# Design review: a minibinder for a DUF4325 domain-containing protein

The target is a DUF4325 domain-containing protein from Actinomycetes.

Target sequence: MTKVKRYAGSFAGDKDAAATLREEVLKPGLAKHRVVLLDFDGVELATQSFMHALLAQAVREDPASLEHIEFKNCNDDIQALIEIVVDYAQEDFAVEED

Starting binder sequence: SRELIEFIRRNFPPHLAEKTIRFFREEIGLPTLKERSDAATDLFNDVFHQYLAENPGASFEDIKRRIRAMNRAHDMILEIHRALHN

Here is the predicted structure of the unmutated complex.
């Protein structure tokens, strides 16, 4: 379990912090065939840029990765944002040209 | 796109609104949906950090309002990208 607030604060708005979390936690855990637990406790709101930087690459590379990511303690704003970002990332994978 | 531009002008500080609108107009020239999406991500990251730098005493309520407005504009841009590819 990794606490997102430790990387990103209460207002997760830094795409470079998201990239660090992605490269240090998310991608290594997925590569080891583990379930990655992302704990959003204390994260009040995030920018779409942060969430895109965290999730989009993994989903584009392998949509099945989503089955191995657990999002815990998300408030309604964070949950809705995750759904939006994942939806666009899955569509980007499905449309490889244009 | 008129709806997007009006939303941005209404909800962003003027100089950040014009920065975002200029970028959106230029971004349309990028060749792929992925490039447009990644470029929008970079833009709104820059806009958010510029807002924070210019407003070090911003209340939590101000920060929330700005994030929600930026996220709505970001989502609208991606919806336009999606529509252009259908």
């Amino acid at each position: 379990m990794t606490k997102v607030k430790r990387y990103a604060g209460s207002f997760a708005g830094d795409k470079d912090a998201a990239a660090t979390l992605r490269e240090e936690v998310l991608k290594p855990g997925l590569a080891k065939h583990r379930v990655v637990l992302l704990d959003f406790d204390g994260v009040e709101l995030a920018t779409q840029s942060f969430m895109h930087a965290l999730l989009a690459q993994a989903v584009r590379e392998d949509p099945a990765s989503l089955e191995h990511i657990e999002f815990k303690n998300c408030n309604d704003d964070i949950q809705a944002l995750i759904e939006i970002v994942v939806d666009y990332a899955q569509e980007d994978f499905a449309v490889e040209e244009d | 796109s008129r709806e997007l531009i009006e939303f941005i002008r209404r909800n962003f500080p003027p100089h950040l609104a014009e920065k975002t609108i200029r970028f959106f107009r230029e971004e349309i020239g990028l060749p792929t949906l992925k490039e447009r999406s990644d470029a929008a991500t970079d833009l709104f990251n820059d806009v958010f950090h510029q807002y924070l730098a210019e407003n070090p005493g911003a209340s939590f309520e101000d920060i929330k309002r700005r994030i929600r407005a930026m996220n709505r504009a970001h989502d609208m841009i991606l919806e336009i990208h999606r529509a252009l590819h259908n």

All structures and outcomes here are computed rather than measured, with each effect judged by comparing predicted interfaces.

## 1. S37K

S37K, in binder helix 3, gives a poorer predicted binder. The serine only grazes target H52, R60 and D92, whereas lysine forms salt bridges with target E91 and D92. Binder D38 meanwhile loses its salt bridge to target R60, so the long, charged side chain may disturb its neighbours.

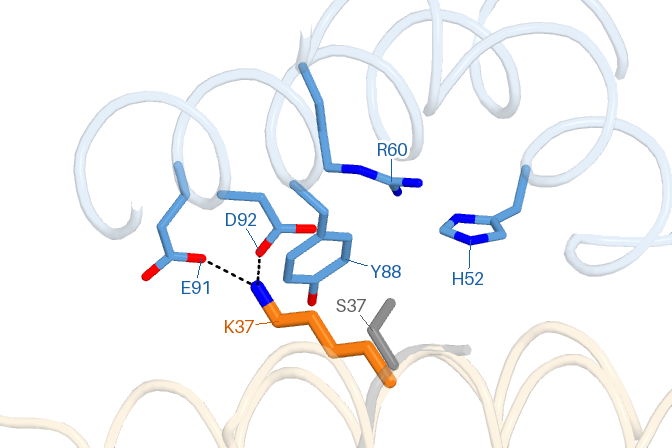
S37K, with the old side chain in gray, the new one in orange, and target H52, R60, E91 and D92 in blue. The close-ups each come from a single predicted structure, whose polar contacts are dashed; some don't hold up in repeat predictions, and the text doesn't count them.

## 2. H74F+D75I

With H74F+D75I in helix 4, predicted binding is greatly reduced. Phenylalanine rests against target Q48, as histidine does. Isoleucine packs against target Q48 and I84 but gives up the aspartate's hydrogen bonds to target Y88, and binder E79 also loses its bond to Y88. These polar losses may contribute, though neither substitution is isolated.

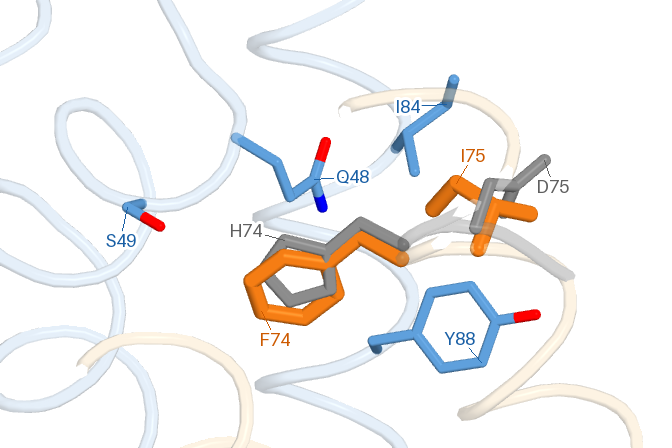
H74F+D75I beside target Q48, S49, I84 and Y88.

## 3. F60W

F60W, in helix 4, leaves predicted binding essentially unchanged. Tryptophan keeps the packing against target F11 and also reaches target E44. There appears to be room for a larger ring but no reward for it, so the substitution is not kept.

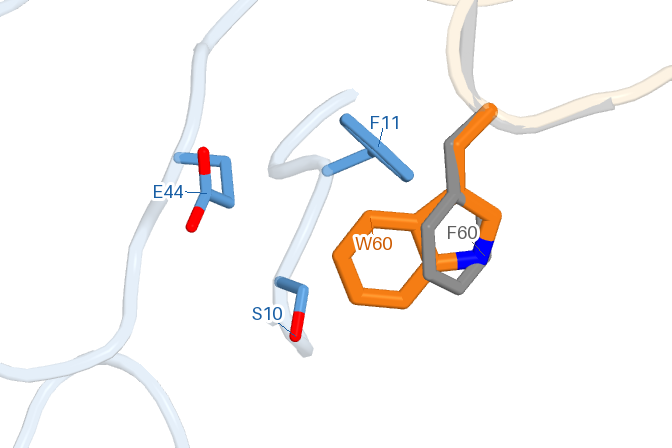
F60W near target S10, F11 and E44.

## 4. H74L

The H74L candidate is a much poorer predicted binder. The original histidine lies against target Q48, but the leucine variant cannot be placed reliably on the target, leaving no new contacts to interpret.

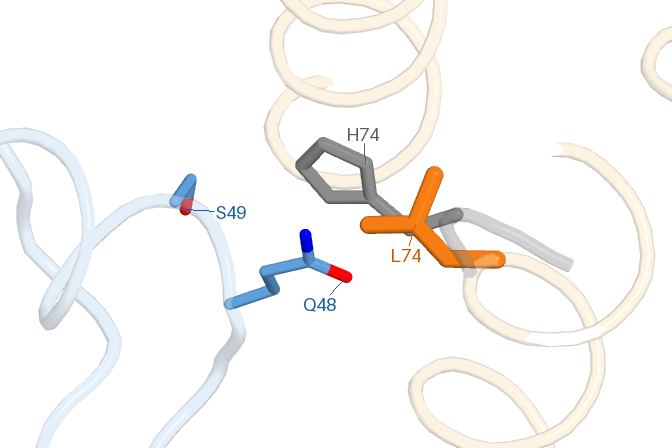
H74L with target Q48 and S49.

## 5. K34Y+H74F

Predicted binding is about the same with K34Y+H74F, and the pair is set aside. In helix 3, tyrosine removes a positive charge near target R60, packs against target H52, A56 and R60, and makes a backbone hydrogen bond with target D92. Binder F74 keeps the contact with target Q48. These gains may be offset as binder D38 and D75 lose their bonds to target R60 and Y88, respectively.

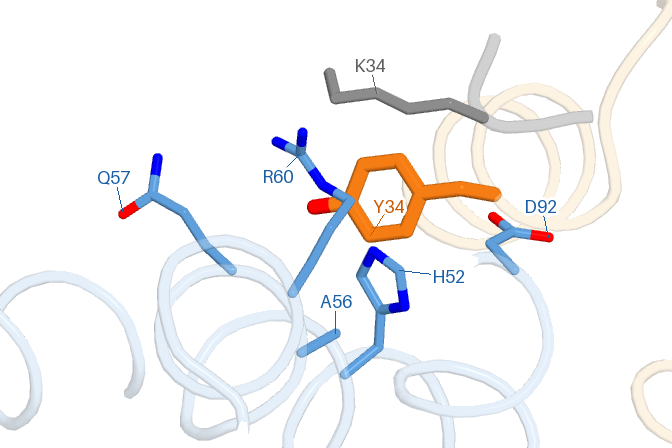
K34Y among target H52, A56, R60 and D92.

## 6. F60D+H74K

F60D+H74K reduces predicted binding. Aspartate still touches target F11 but brings a negative charge close to target E44, while lysine takes over the contact with target Q48. Binder D75 and E79 both lose backbone hydrogen bonds with target Y88. This candidate alone cannot show which substitution is responsible.

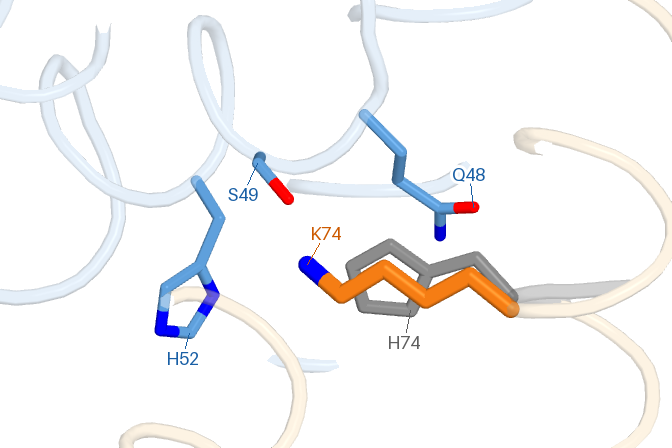
H74K alongside target Q48, S49 and H52.

## 7. N45S+H74F

Combining N45S+H74F yields a poorer predicted binder. In helix 3, serine reproduces the asparagine's hydrogen bonds with target K15 and S49, and phenylalanine still meets target Q48. Binder E79 loses its bond to target Y88 while other contacts appear, so the contacts offer no clear explanation.

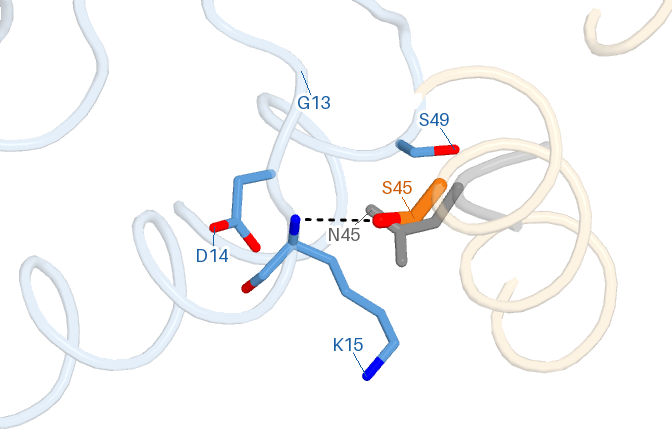
N45S next to target G13, D14, K15 and S49.

## 8. H74K

On its own, H74K sharply reduces predicted binding. Lysine packs against target Q48 just as histidine does, so the difference may lie in its charge or in the loss of a flat ring. Candidate 6 suffers less, which hints that F60D softens the penalty there.

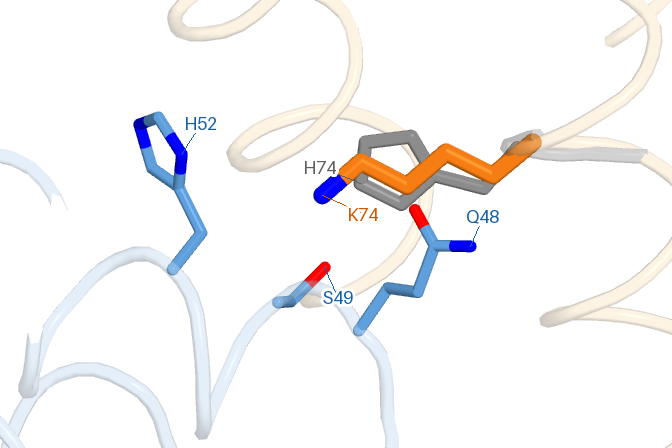
H74K with target Q48, S49 and H52.

## 9. H49N

H49N, in helix 3, makes a poorer predicted binder. Histidine lies against D14 in a target loop, while the smaller asparagine only brushes target G13 and probably covers the loop less well. The salt bridge between binder K64 and target E44 also disappears.

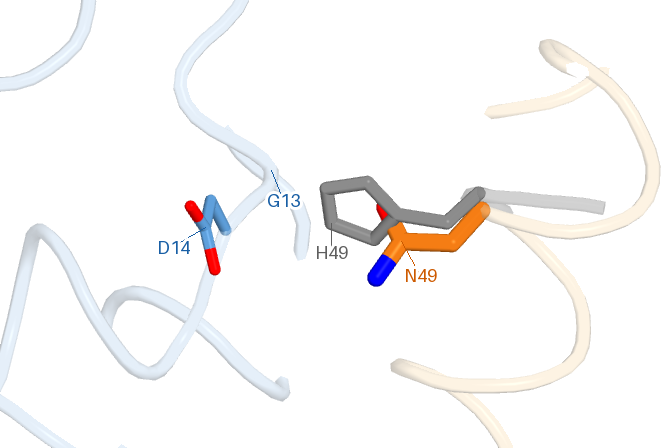
H49N beside target G13 and D14.

## 10. N45D+N71Q

Predicted binding falls steeply with N45D+N71Q. Originally, binder N45 hydrogen-bonds to the backbone of target K15, and binder N71, in helix 4, to that of target A46 and Q48. The variant has no dependable modelled placement. Aspartate lacks the amide donor and glutamine lengthens the reach, so either could plausibly upset these bonds.

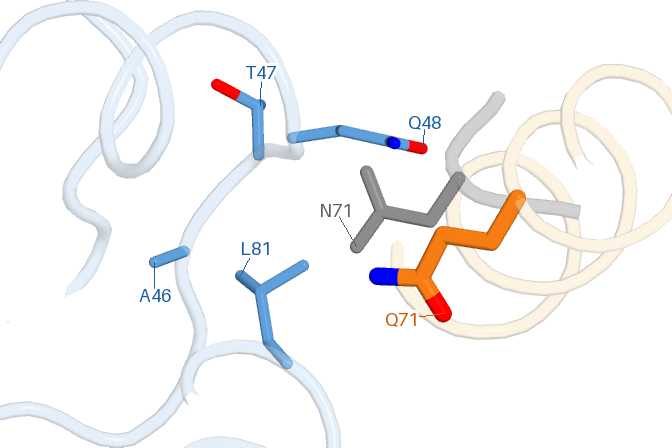
N71Q near target A46, T47, Q48 and L81.

## 11. S37A

S37A gives a better predicted binder and becomes the best design so far. Serine lightly touches target H52, R60 and D92; alanine skims only H52, and binder K34 gains a backbone hydrogen bond with target D92. Given the lysine result, a small, helix-favoring residue seems to suit this position, perhaps by letting its neighbours settle against the target.

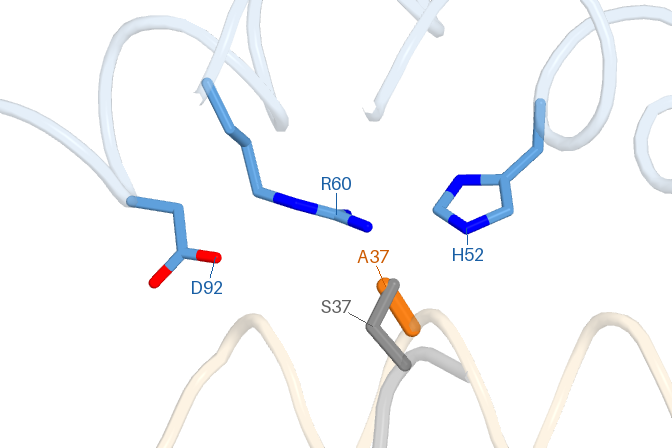
S37A with target H52, R60 and D92.

## 12. D75M+L78F

Added to the S37A design, D75M+L78F reduces predicted binding. In helix 4, methionine keeps the contact with target I84 but loses the aspartate's hydrogen bonds to target Y88. Phenylalanine leans on that tyrosine, as leucine does. As in candidate 2, a hydrophobic residue at binder position 75 may be unhelpful, but a second substitution clouds both comparisons.

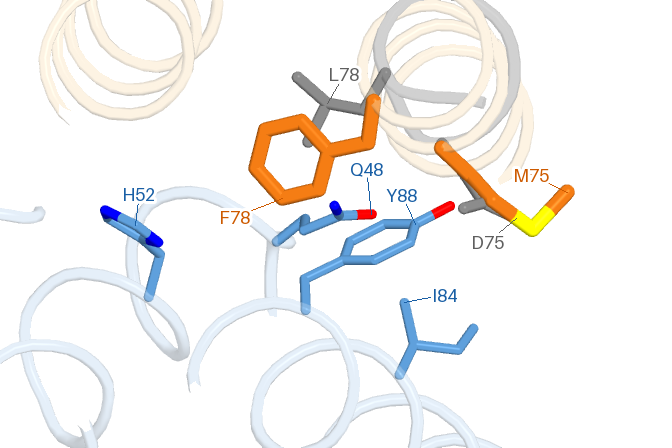
D75M+L78F among target Q48, H52, I84 and Y88.

## 13. F60D+H74F

Predicted binding is improved by F60D+H74F, and both join S37A in the best design so far. Binder D60 still contacts target F11, despite the like charge of target E44 nearby, and binder F74 stays against target Q48. Binder T41 and R68 gain packing against target K15 and L45, respectively, while binder D38 loses its salt bridge to target R60. The added packing may outweigh the losses, but the credit belongs to the pair.

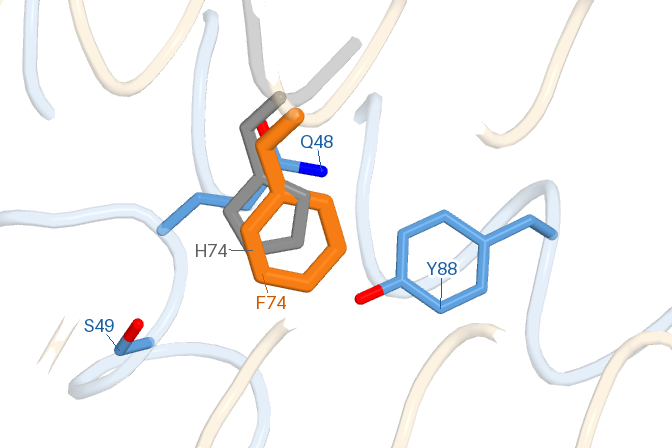
H74F beside target Q48, S49 and Y88.

## 14. L33I+F74M

The L33I+F74M candidate is a poorer predicted binder. In helix 3, isoleucine keeps the leucine's contact with target D92 and adds target Y88, while methionine still meets target Q48. Binder D38 and D75 even regain polar bonds, so the contacts do not explain the decline. Losing the ring at position 74 is one possible cause.

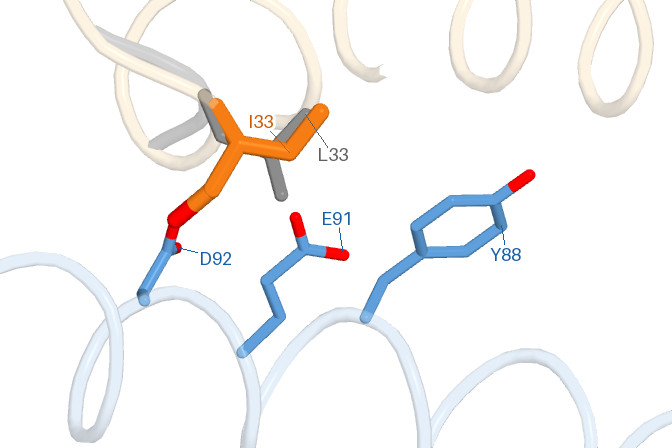
L33I near target Y88, E91 and D92.

## 15. I67M

I67M makes no appreciable difference to predicted binding and is not carried forward. From helix 4, isoleucine packs against target F11, L45 and T47, and methionine adds target A46. This largely nonpolar patch seems to accept either hydrophobic shape.

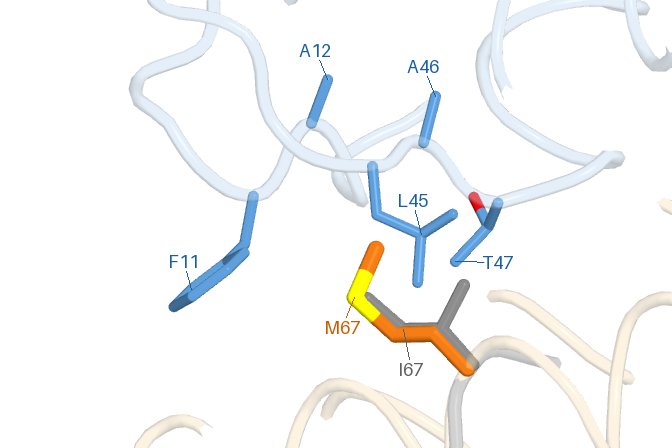
I67M with target F11, L45, A46 and T47.

## 16. F74R

F74R produces a far poorer predicted binder. Arginine keeps the contact with target Q48 and adds packing and a hydrogen bond to target H52, so extra contacts are no guide here. Together with H74K, the result suggests that this site disfavors long, positively charged side chains.

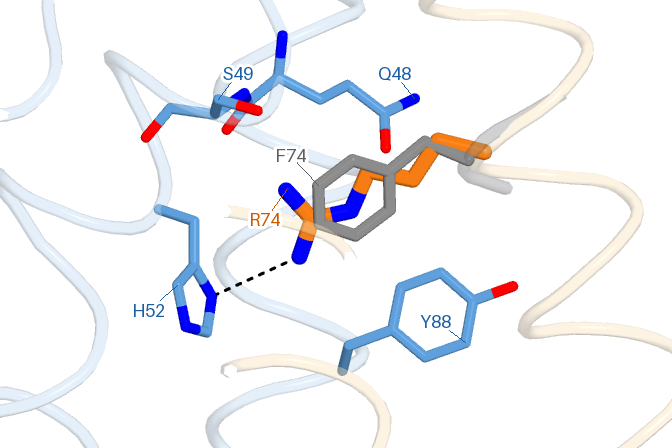
F74R among target Q48, S49, H52 and Y88.

## 17. K34R

With K34R, predicted binding holds about level, and lysine is retained. Both residues pack against target R60 despite sharing its charge. Arginine adds a backbone hydrogen bond with target D92, and binder D38 recovers its salt bridge to target R60, but binder L33 loses contact with target D92. The changes may roughly cancel.

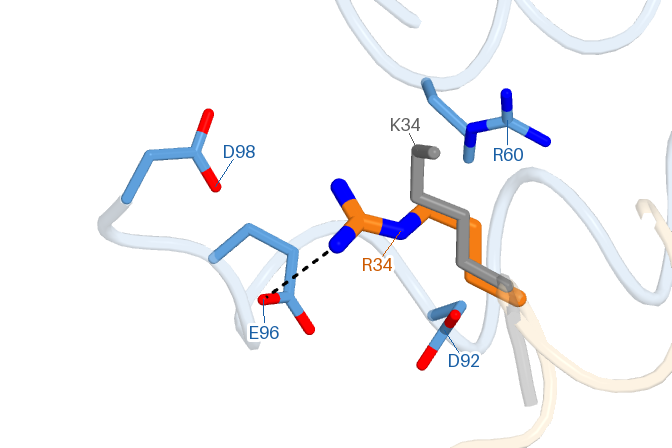
K34R beside target R60, D92, E96 and D98.

## The resulting design

The best design overall is candidate 13, carrying S37A+F60D+H74F. It is a better predicted binder than the start, and its interface is modelled with confidence.

Final binder sequence: SRELIEFIRRNFPPHLAEKTIRFFREEIGLPTLKERADAATDLFNDVFHQYLAENPGASDEDIKRRIRAMNRAFDMILEIHRALHN

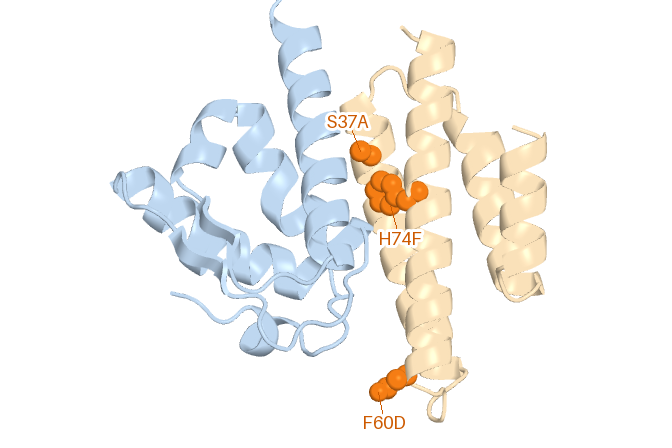
The final complex, with the target in pale blue, the binder in pale orange and the side chains of S37A+F60D+H74F as orange spheres.

## What this target wants from a binder

The predictions favor a largely polar face on binder helix 3. Binder D38 hydrogen-bonds to target H52, binder D42 pairs with target K15, and binder T41 and N45 engage target K15 and S49. Binder F48 and H49 cover the target loop at G13 and D14. Position 37 does best with alanine, while position 34 tolerates lysine or arginine.

On helix 4, hydrophobic binder I63 and I67 meet target F11, and methionine also serves at 67. Position 60 need not be aromatic. Binder N71 bonds to the target backbone, binder L78 rests on target Y88, and binder K64, R68 and R82 form salt bridges with target E44, D77 and E91, respectively. Many of these roles, on both helices, rest on the modelled structure alone.

The clearest preference is at binder position 74, where the predictions favor a flat ring, histidine or phenylalanine, against target Q48. They argue against leucine, lysine or arginine there, lysine at 37 and asparagine at 49. More tentatively, since the evidence comes from paired substitutions, they favor keeping binder N45 and N71 and avoiding a hydrophobic residue at 75.